# Pairing a minibinder with a universal stress protein

The surface this binder covers has an exposed β-strand, a hydrophobic patch beside it, a helix bearing charged side chains and an arginine-rich loop. It belongs to a universal stress protein from unclassified Betaproteobacteria.

Target sequence: MTWINAHPDAPRMIRAMFKRILVPVDASPAASAGLRLAIKLACDQKARLRLVHLGKHIPPARRKNDGMTVQELFEAMRKQGRKLLERQAALCRARGVRADTALYVGLAGQPAKLVLAEARKWRADLIVMGTHGRSGLRRIVMGSDAEKVIHAAPVPVLLTRK

Starting 92-residue minibinder: MKLKIIYIEGDEEVENPLSDIAFRFPVDPDLSDEEKKKIAQEQVKKFIRAIKIALDDLGLPDGTTVVIQASTGDEPGYINIAVDAYPDEEEQ

Co-folded model of the target and the binder:
Amino acid sequence: MTWINAHPDAPRMIRAMFKRILVPVDASPAASAGLRLAIKLACDQKARLRLVHLGKHIPPARRKNDGMTVQELFEAMRKQGRKLLERQAALCRARGVRADTALYVGLAGQPAKLVLAEARKWRADLIVMGTHGRSGLRRIVMGSDAEKVIHAAPVPVLLTRK
Amino acid sequence: MKLKIIYIEGDEEVENPLSDIAFRFPVDPDLSDEEKKKIAQEQVKKFIRAIKIALDDLGLPDGTTVVIQASTGDEPGYINIAVDAYPDEEEQ
Repeated sequence: MTWINAHPDAPRMIRAMFKRILVPVDASPAASAGLRLAIKLACDQKARLRLVHLGKHIPPARRKNDGMTVQELFEAMRKQGRKLLERQAALCRARGVRADTALYVGLAGQPAKLVLAEARKWRADLIVMGTHGRSGLRRIVMGSDAEKVIHAAPVPVLLTRK
Repeated sequence: MKLKIIYIEGDEEVENPLSDIAFRFPVDPDLSDEEKKKIAQEQVKKFIRAIKIALDDLGLPDGTTVVIQASTGDEPGYINIAVDAYPDEEEQ
């Protein structure tokens, strides 16, 4: 049995370790848990956040001829996404945390690639994600966008589940 | 919050942890196991503050044992750091 001491480190003079934390957000409880953790980290490390929201894809088979175009649908989705991001950014500001936002709407089917591209473009040094995943023993087993982010991320990914 | 934190290396799976916190980061897949082990230890030290903040967010009882396990079991190009909390004496 090998015992390696706990890394005890005194709390004093803690240097900021993460400065730019990317947080994918939506209205789900998992995303809320991820944001809550990211806010706590940012407070502790004096980091800034970038909140990323991917708007839902419009089902293509449901287009109506009632006077609403695809462009109008995308604009409604953008308006909804901006409202979500404004609310989430306000939570950050209430805790004294600087937060920027990024919104992606109308792009088919590559949410993980968009998150990873934003992480690179914004120079994130950490991605924080909440997950619905099984209380998994040790493996993050998801066939989801979260799994794709984890396997391709150029920076550390912190996952948490409530 | 008073936690007992234990660090281990290996691919052991543990059932029913109280938490599901994980870090995964890329590493040169051609490094030796000894080099990867050294990197994992350094990364745990870098992440320890974030790990403690995440554990505090879970509201764990005092005395909870937390095991931090570093492994490379599923992919040679990554190191996994699993953080699992176990009830110590609270659950009777």

The structures here are computed, and every verdict on binding is a prediction from a modelled interface, not a measurement.

At the start, the binder's second strand pairs with the target's, binder A22 making a backbone hydrogen bond with target L159. The binder's helix lies against target L37, K40, L41 and D44. All substitutions are in the binder, and each trial builds on the best design so far and is compared with it.

## The helix and the first strand

With K46→I + A54→V + D57→Q, is the predicted binder stronger or weaker?

Result: Much weaker. Binder D57 originally forms salt bridges with target R36 and K40, A54 rests on target L37, and K46 has no steady contact. The variant has no reliable pose. Lost charge or crowding by valine could be responsible.

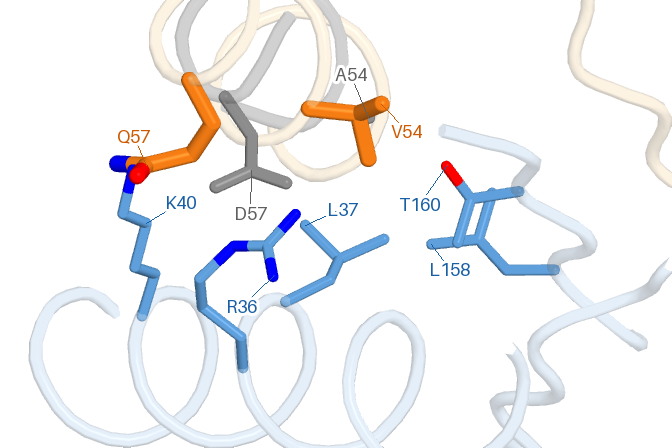
D57→Q and A54→V laid onto the earlier pose near target R36, L37 and K40, with old side chains gray, new ones orange and target residues blue. In every panel, a dashed line is a polar contact in that particular model; only those that persist from model to model count as bonds in the text.

Does predicted binding rise after Y7→P + A22→T + R49→K?

Result: No, it falls. These binder positions originally touch target I4, L159 and D44, respectively, but the variant cannot be placed with confidence. Proline lacks a backbone NH and may disrupt the first strand, though it is not tested alone.

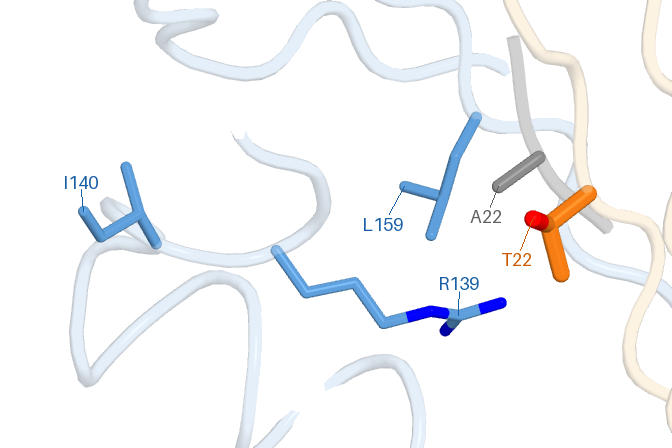
A22→T near target R139, I140 and L159.

Does Y7→I make the modelled binder less sticky?

Result: No, about equally sticky. Binder position 7 gives up its contact with target I4, while binder F47 picks up target M17. The tyrosine appears dispensable, but the substitution is not kept.

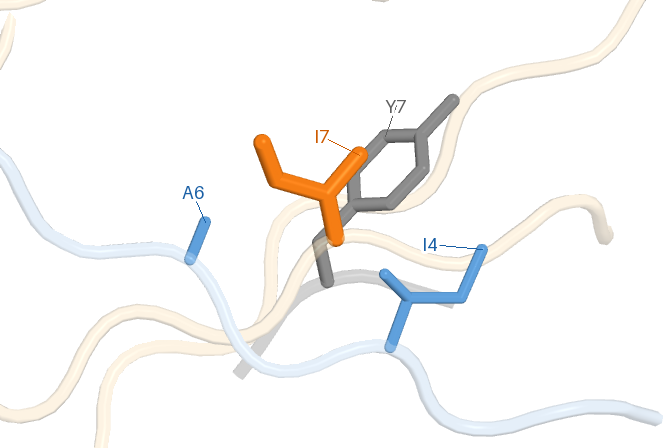
Y7→I near target I4 and A6.

Does Y7→L reduce predicted affinity?

Result: No, it raises it, and the substitution is kept. Leucine lies against target W3 instead of I4. The pose shifts, bringing binder L18 to target M142 and giving binder D20 a salt bridge with target R161. Since the equally greasy isoleucine brings no gain, shape probably matters.

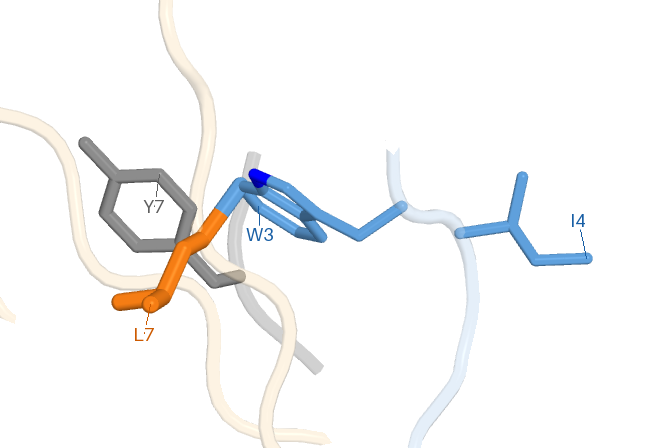
Y7→L beside target W3 and I4.

Is K45→E + I53→V worth pursuing for predicted binding?

Result: No, it is predicted to bind far worse. Binder K45 only grazes target I14, whereas I53 nestles among target K40, L41 and D44. No convincing pose emerges for the variant. Valine may underfill that space, but the charge reversal could also contribute.

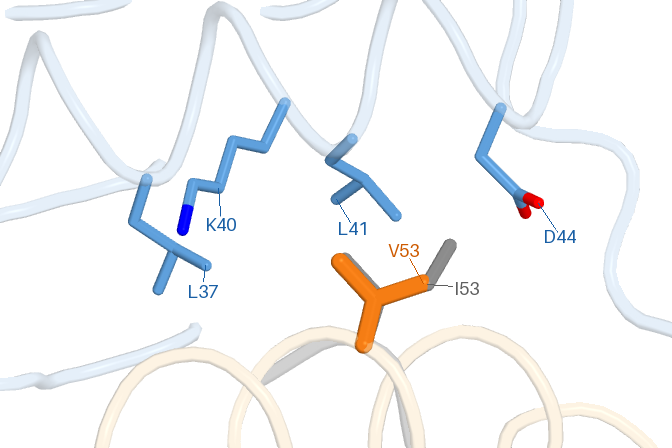
I53→V among target L37, K40, L41 and D44.

## The paired strand and its flanks

Would you expect a stronger or weaker binder from I5→K + D20→S + N80→I?

Result: Stronger in the model, and all three carry forward. Binder position 20 trades its salt bridge with target R161 for a backbone hydrogen bond to it, and settles against target G136 and L137. Binder I80 meets target R138, where asparagine had no steady contact; position 5 goes from marginal contact to nothing steady.

As the pose shifts, binder D11 pairs with target R138, A22 reaches target L137 and F23 reaches target F18. A small serine may let the strand sit closer, but the credit belongs to the combination.

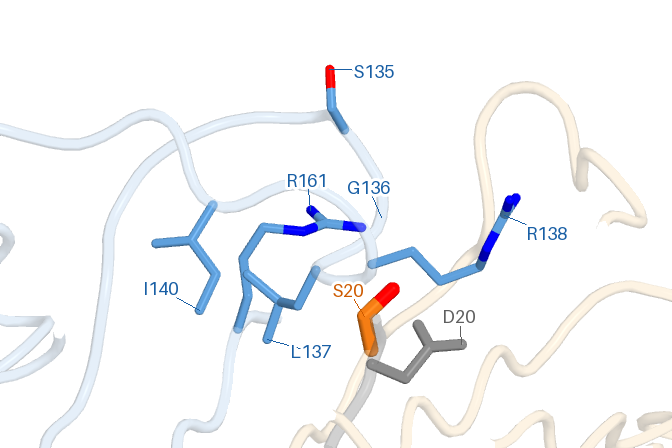
D20→S beside target G136, L137 and R161.

Does computed binding rise after L58→V?

Result: No, it falls sharply. Binder L58 leans on target K162 and hydrogen-bonds to it through the backbone; valine keeps no steady contact. Binder F23 also loses target F18, and P26 loses target P154. Shorter and less comfortable in a helix, valine may unsettle the wider interface.

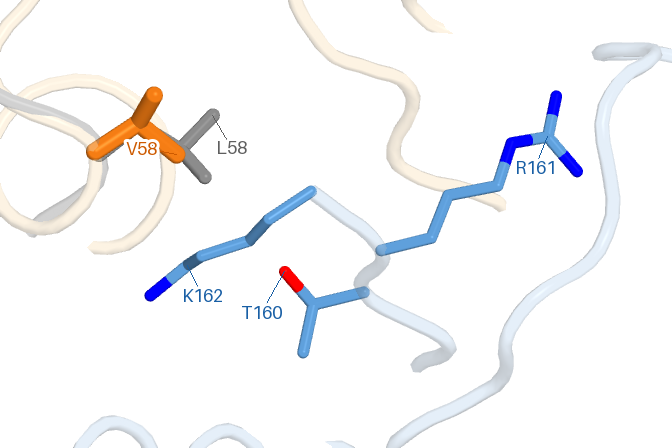
L58→V near target T160, R161 and K162.

With P17→I + F23→Y + K52→I, is the binder predicted to become less sticky?

Result: Yes, less sticky. Binder position 17 keeps its backbone hydrogen bond to target R161, but position 52 loses target W3 and I4. Position 23 moves from target F18 and L158 to P156. Tyrosine's hydroxyl may suit this oily patch poorly, though its effect is not isolated.

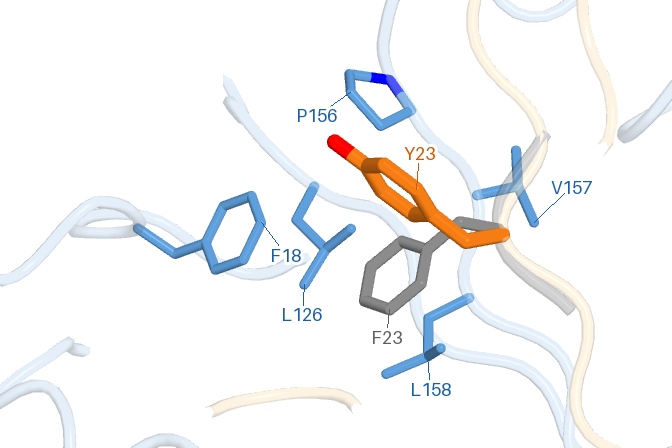
F23→Y near target F18, P156 and L158.

Does S19→L + S20→E + K45→D reduce the modelled affinity?

Result: Yes, greatly. Binder E20 forms a salt bridge with target R161 but loses serine's backbone bond and its contacts with target G136 and L137. Position 19 stays peripheral, and D45 meets target M13. The pose shifts, and binder A22 and F23 lose packing against target L159 and F18. A salt bridge seems a poor trade for a well-seated strand.

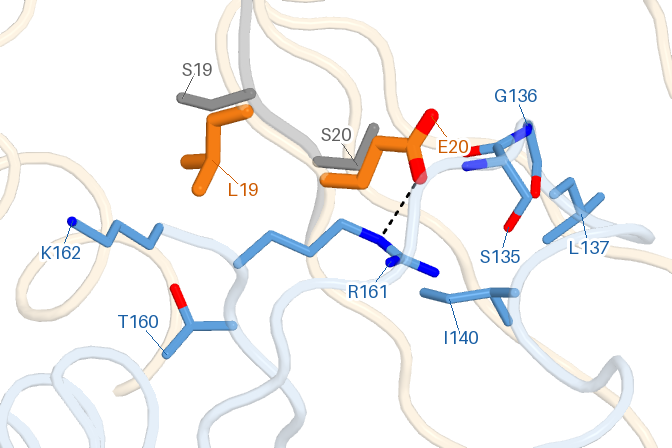
S20→E and S19→L near target S135, L137 and R161.

Do the predictions make P26→F + K46→Q + D57→Y worth pursuing?

Result: No, predicted binding is far worse. Binder position 26 loses target P154 and V155, and position 46 loses target I14 and M17. Binder Y57 hydrogen-bonds to the backbone of target A33 but cannot replace aspartate's salt bridges with target R36 and K40. Any of these losses could matter.

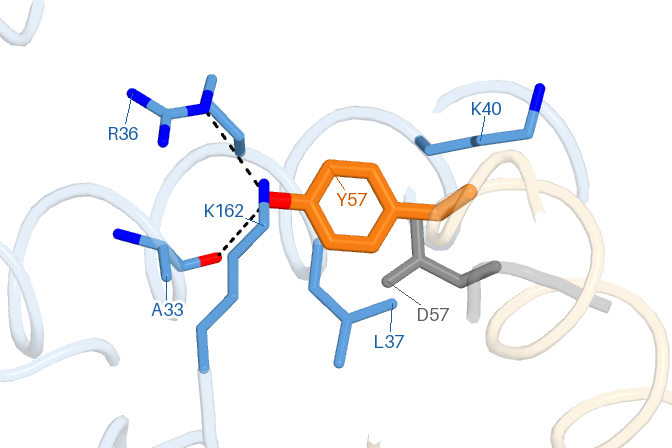
D57→Y near target A33, R36, L37 and K40.

## The arginine loop and the strand beside it

Is N16→T predicted to give a stronger or weaker binder?

Result: Neither; it is comparable and is not kept. Both side chains merely brush target R134, so this binder loop position probably contributes little. Binder L58 loses its backbone bond to target K162 here, hinting that this bond alone does not explain L58→V.

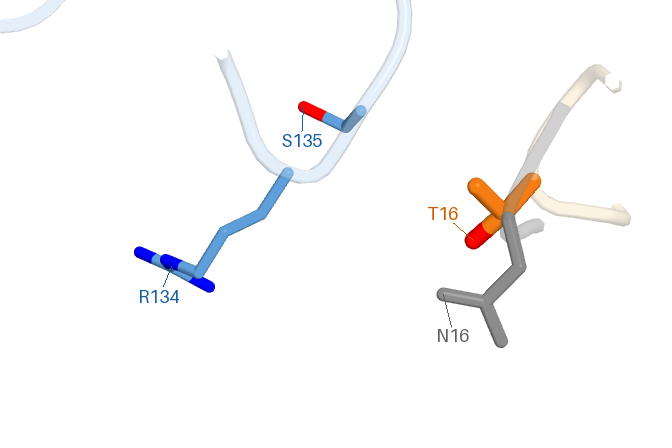
N16→T near target R134 and S135.

Does modelled binding rise after K2→N + D11→N + F25→V?

Result: No, it stays about flat, and the set is dropped. Binder position 2 has no steady contact either way, and V25 touches target P156 as phenylalanine does. Binder N11 gives up salt bridges with target R138 and R139, which may be worth little because water competes for exposed charges.

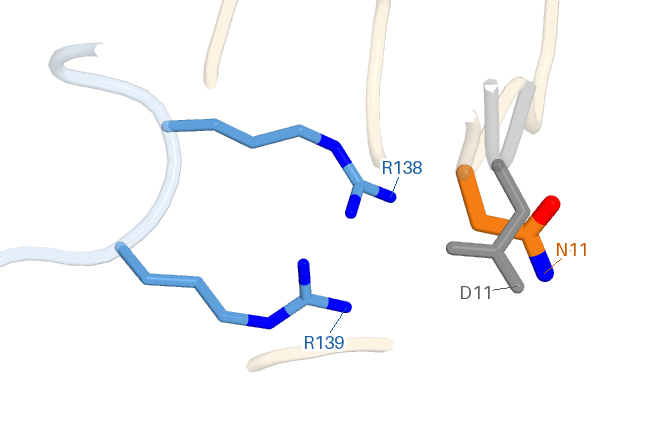
D11→N near target R138 and R139.

Is the binder expected to become less sticky with R24→K + I80→N?

Result: Yes, far less sticky. Binder R24 hydrogen-bonds to target H151 and the backbone of I150. Lysine loses these bonds while keeping the strand pairing with target V157. Binder N80 still touches target R138 and adds hydrogen bonds to that loop's backbone. Arginine's broad guanidinium group may be hard to replace, although losing isoleucine could also hurt.

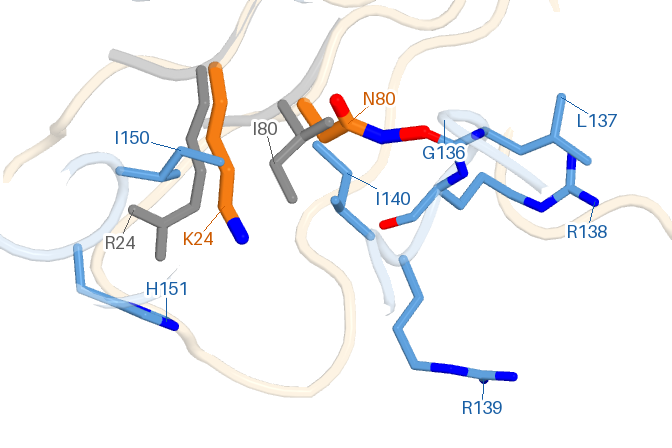
R24→K and I80→N near target L137, R138, I150 and H151.

Does A22→G reduce computed affinity?

Result: Yes, it reduces it. The binder's backbone bond with target L159 survives, but without alanine's methyl group, packing against target L137 and L159 disappears and the pose shifts. Glycine's flexibility may also loosen the strand.

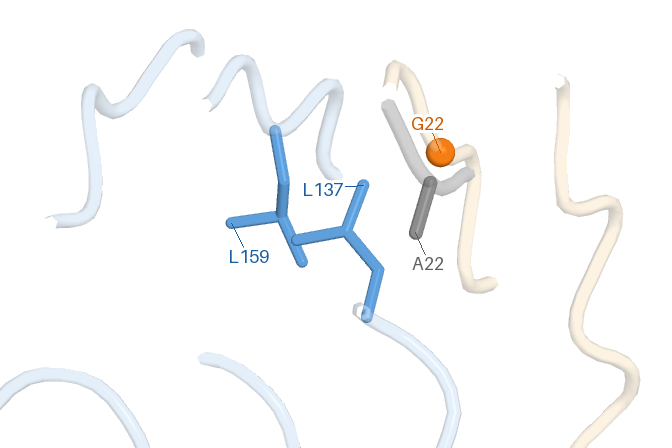
A22→G beside target L137 and L159.

## The hydrophobic patch and the charged helix

Going by the predictions, is S19→G + F47→H worth pursuing?

Result: Yes, it is predicted to bind better, and both substitutions are kept. Binder position 19 stays at the fringe of target R161 and K162. Binder H47 retains target F18 but gives up phenylalanine's contacts with M17 and P156, while binder P17 gains target S135. The contacts do not explain the improvement, and neither substitution is tested alone.

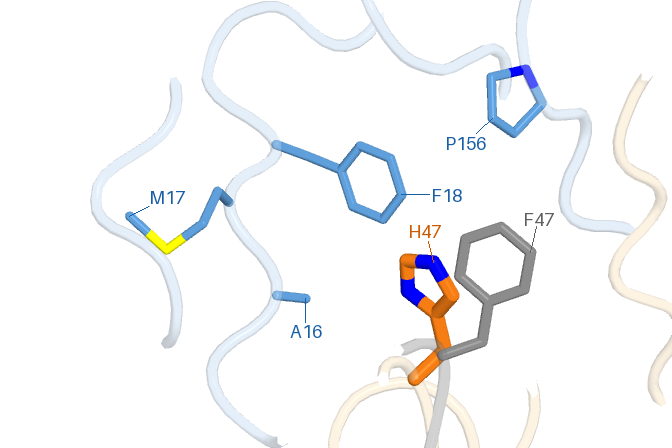
F47→H near target M17, F18 and P156.

With A22→I + D57→Y + E75→S, is the modelled binder stronger or weaker?

Result: Weaker. Binder I22 keeps target L159 but loses L137, perhaps because it is too bulky to sit as alanine does. Binder Y57 spreads over more of the target but again forfeits the salt bridges with R36 and K40. Binder S75 loses glutamate's hydrogen bond to target H151.

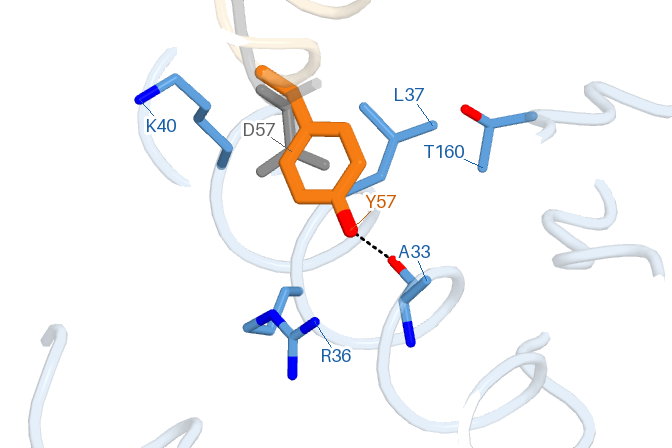
D57→Y against target A33, R36, L37, K40 and T160.

Does predicted binding rise after F23→H?

Result: No, it falls steeply. Binder F23 touches target F18, L126, P156 and L158, whereas histidine keeps only L158. A smaller, more polar ring probably fills this hydrophobic pocket poorly, in keeping with the earlier tyrosine variant.

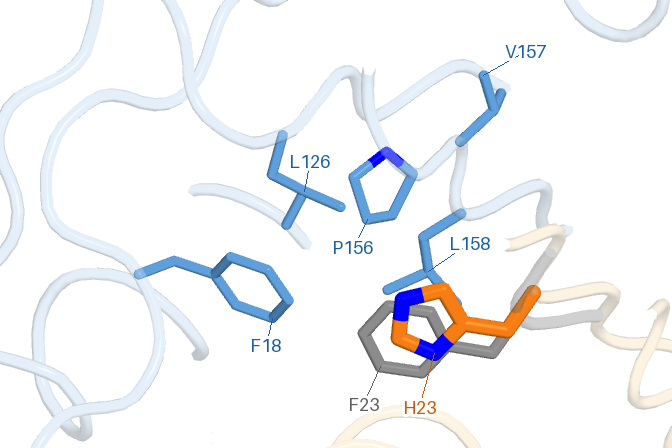
F23→H among target F18, L126, P156 and L158.

Does L3→E + N16→R + D57→R leave the modelled binder less sticky?

Result: Yes, much less sticky. Binder position 3 has no steady contact before or after, and position 16 remains marginal. The binder takes a different pose, with R57 against target L41 and D44 instead of R36 and K40. Repulsion from those positive residues is a plausible cause.

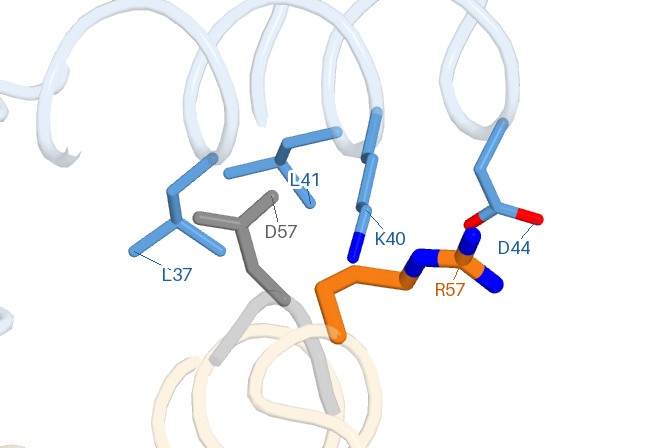
D57→R, with the old binder laid onto the new pose, near target L37, K40, L41 and D44.

## The assembled interface

The best design overall carries I5→K + Y7→L + S19→G + D20→S + F47→H + N80→I. It is predicted to bind far better than the start, with a confidently modelled interface.

Final sequence: MKLKKILIEGDEEVENPLGSIAFRFPVDPDLSDEEKKKIAQEQVKKHIRAIKIALDDLGLPDGTTVVIQASTGDEPGYIIIAVDAYPDEEEQ

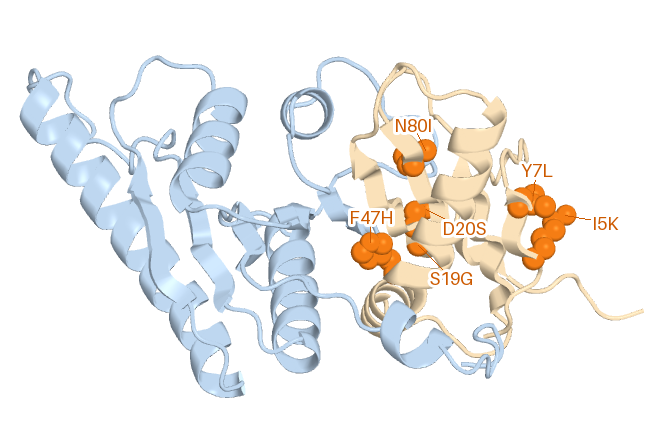
The final complex, with the target pale blue, the binder pale orange and side chains that differ from the start as orange spheres.

## What this target wants

The predictions favor a binder strand paired closely with target V157, L159 and R161. Along it, they favor a small serine at binder position 20, alanine at 22 against target L137 and L159, and phenylalanine at 23 in the hydrophobic pocket. Arginine at 24 reaches the backbone of target I150.

On the binder's helix, they favor leucine at 58, isoleucine at 53 against target L41, and aspartate at 57 facing target R36 and K40. Every replacement of D57 fares worse, though always alongside other substitutions, and the evidence for positions 20, 24 and 53 is similarly indirect. Leucine is preferred at binder position 7, while 11, 16 and 25 look tolerant.

The predictions argue against glycine at binder position 22, a polar ring at 23, valine at 58 and losing the negative charge at 57. They also caution against adding a salt bridge at the expense of the strand's close fit.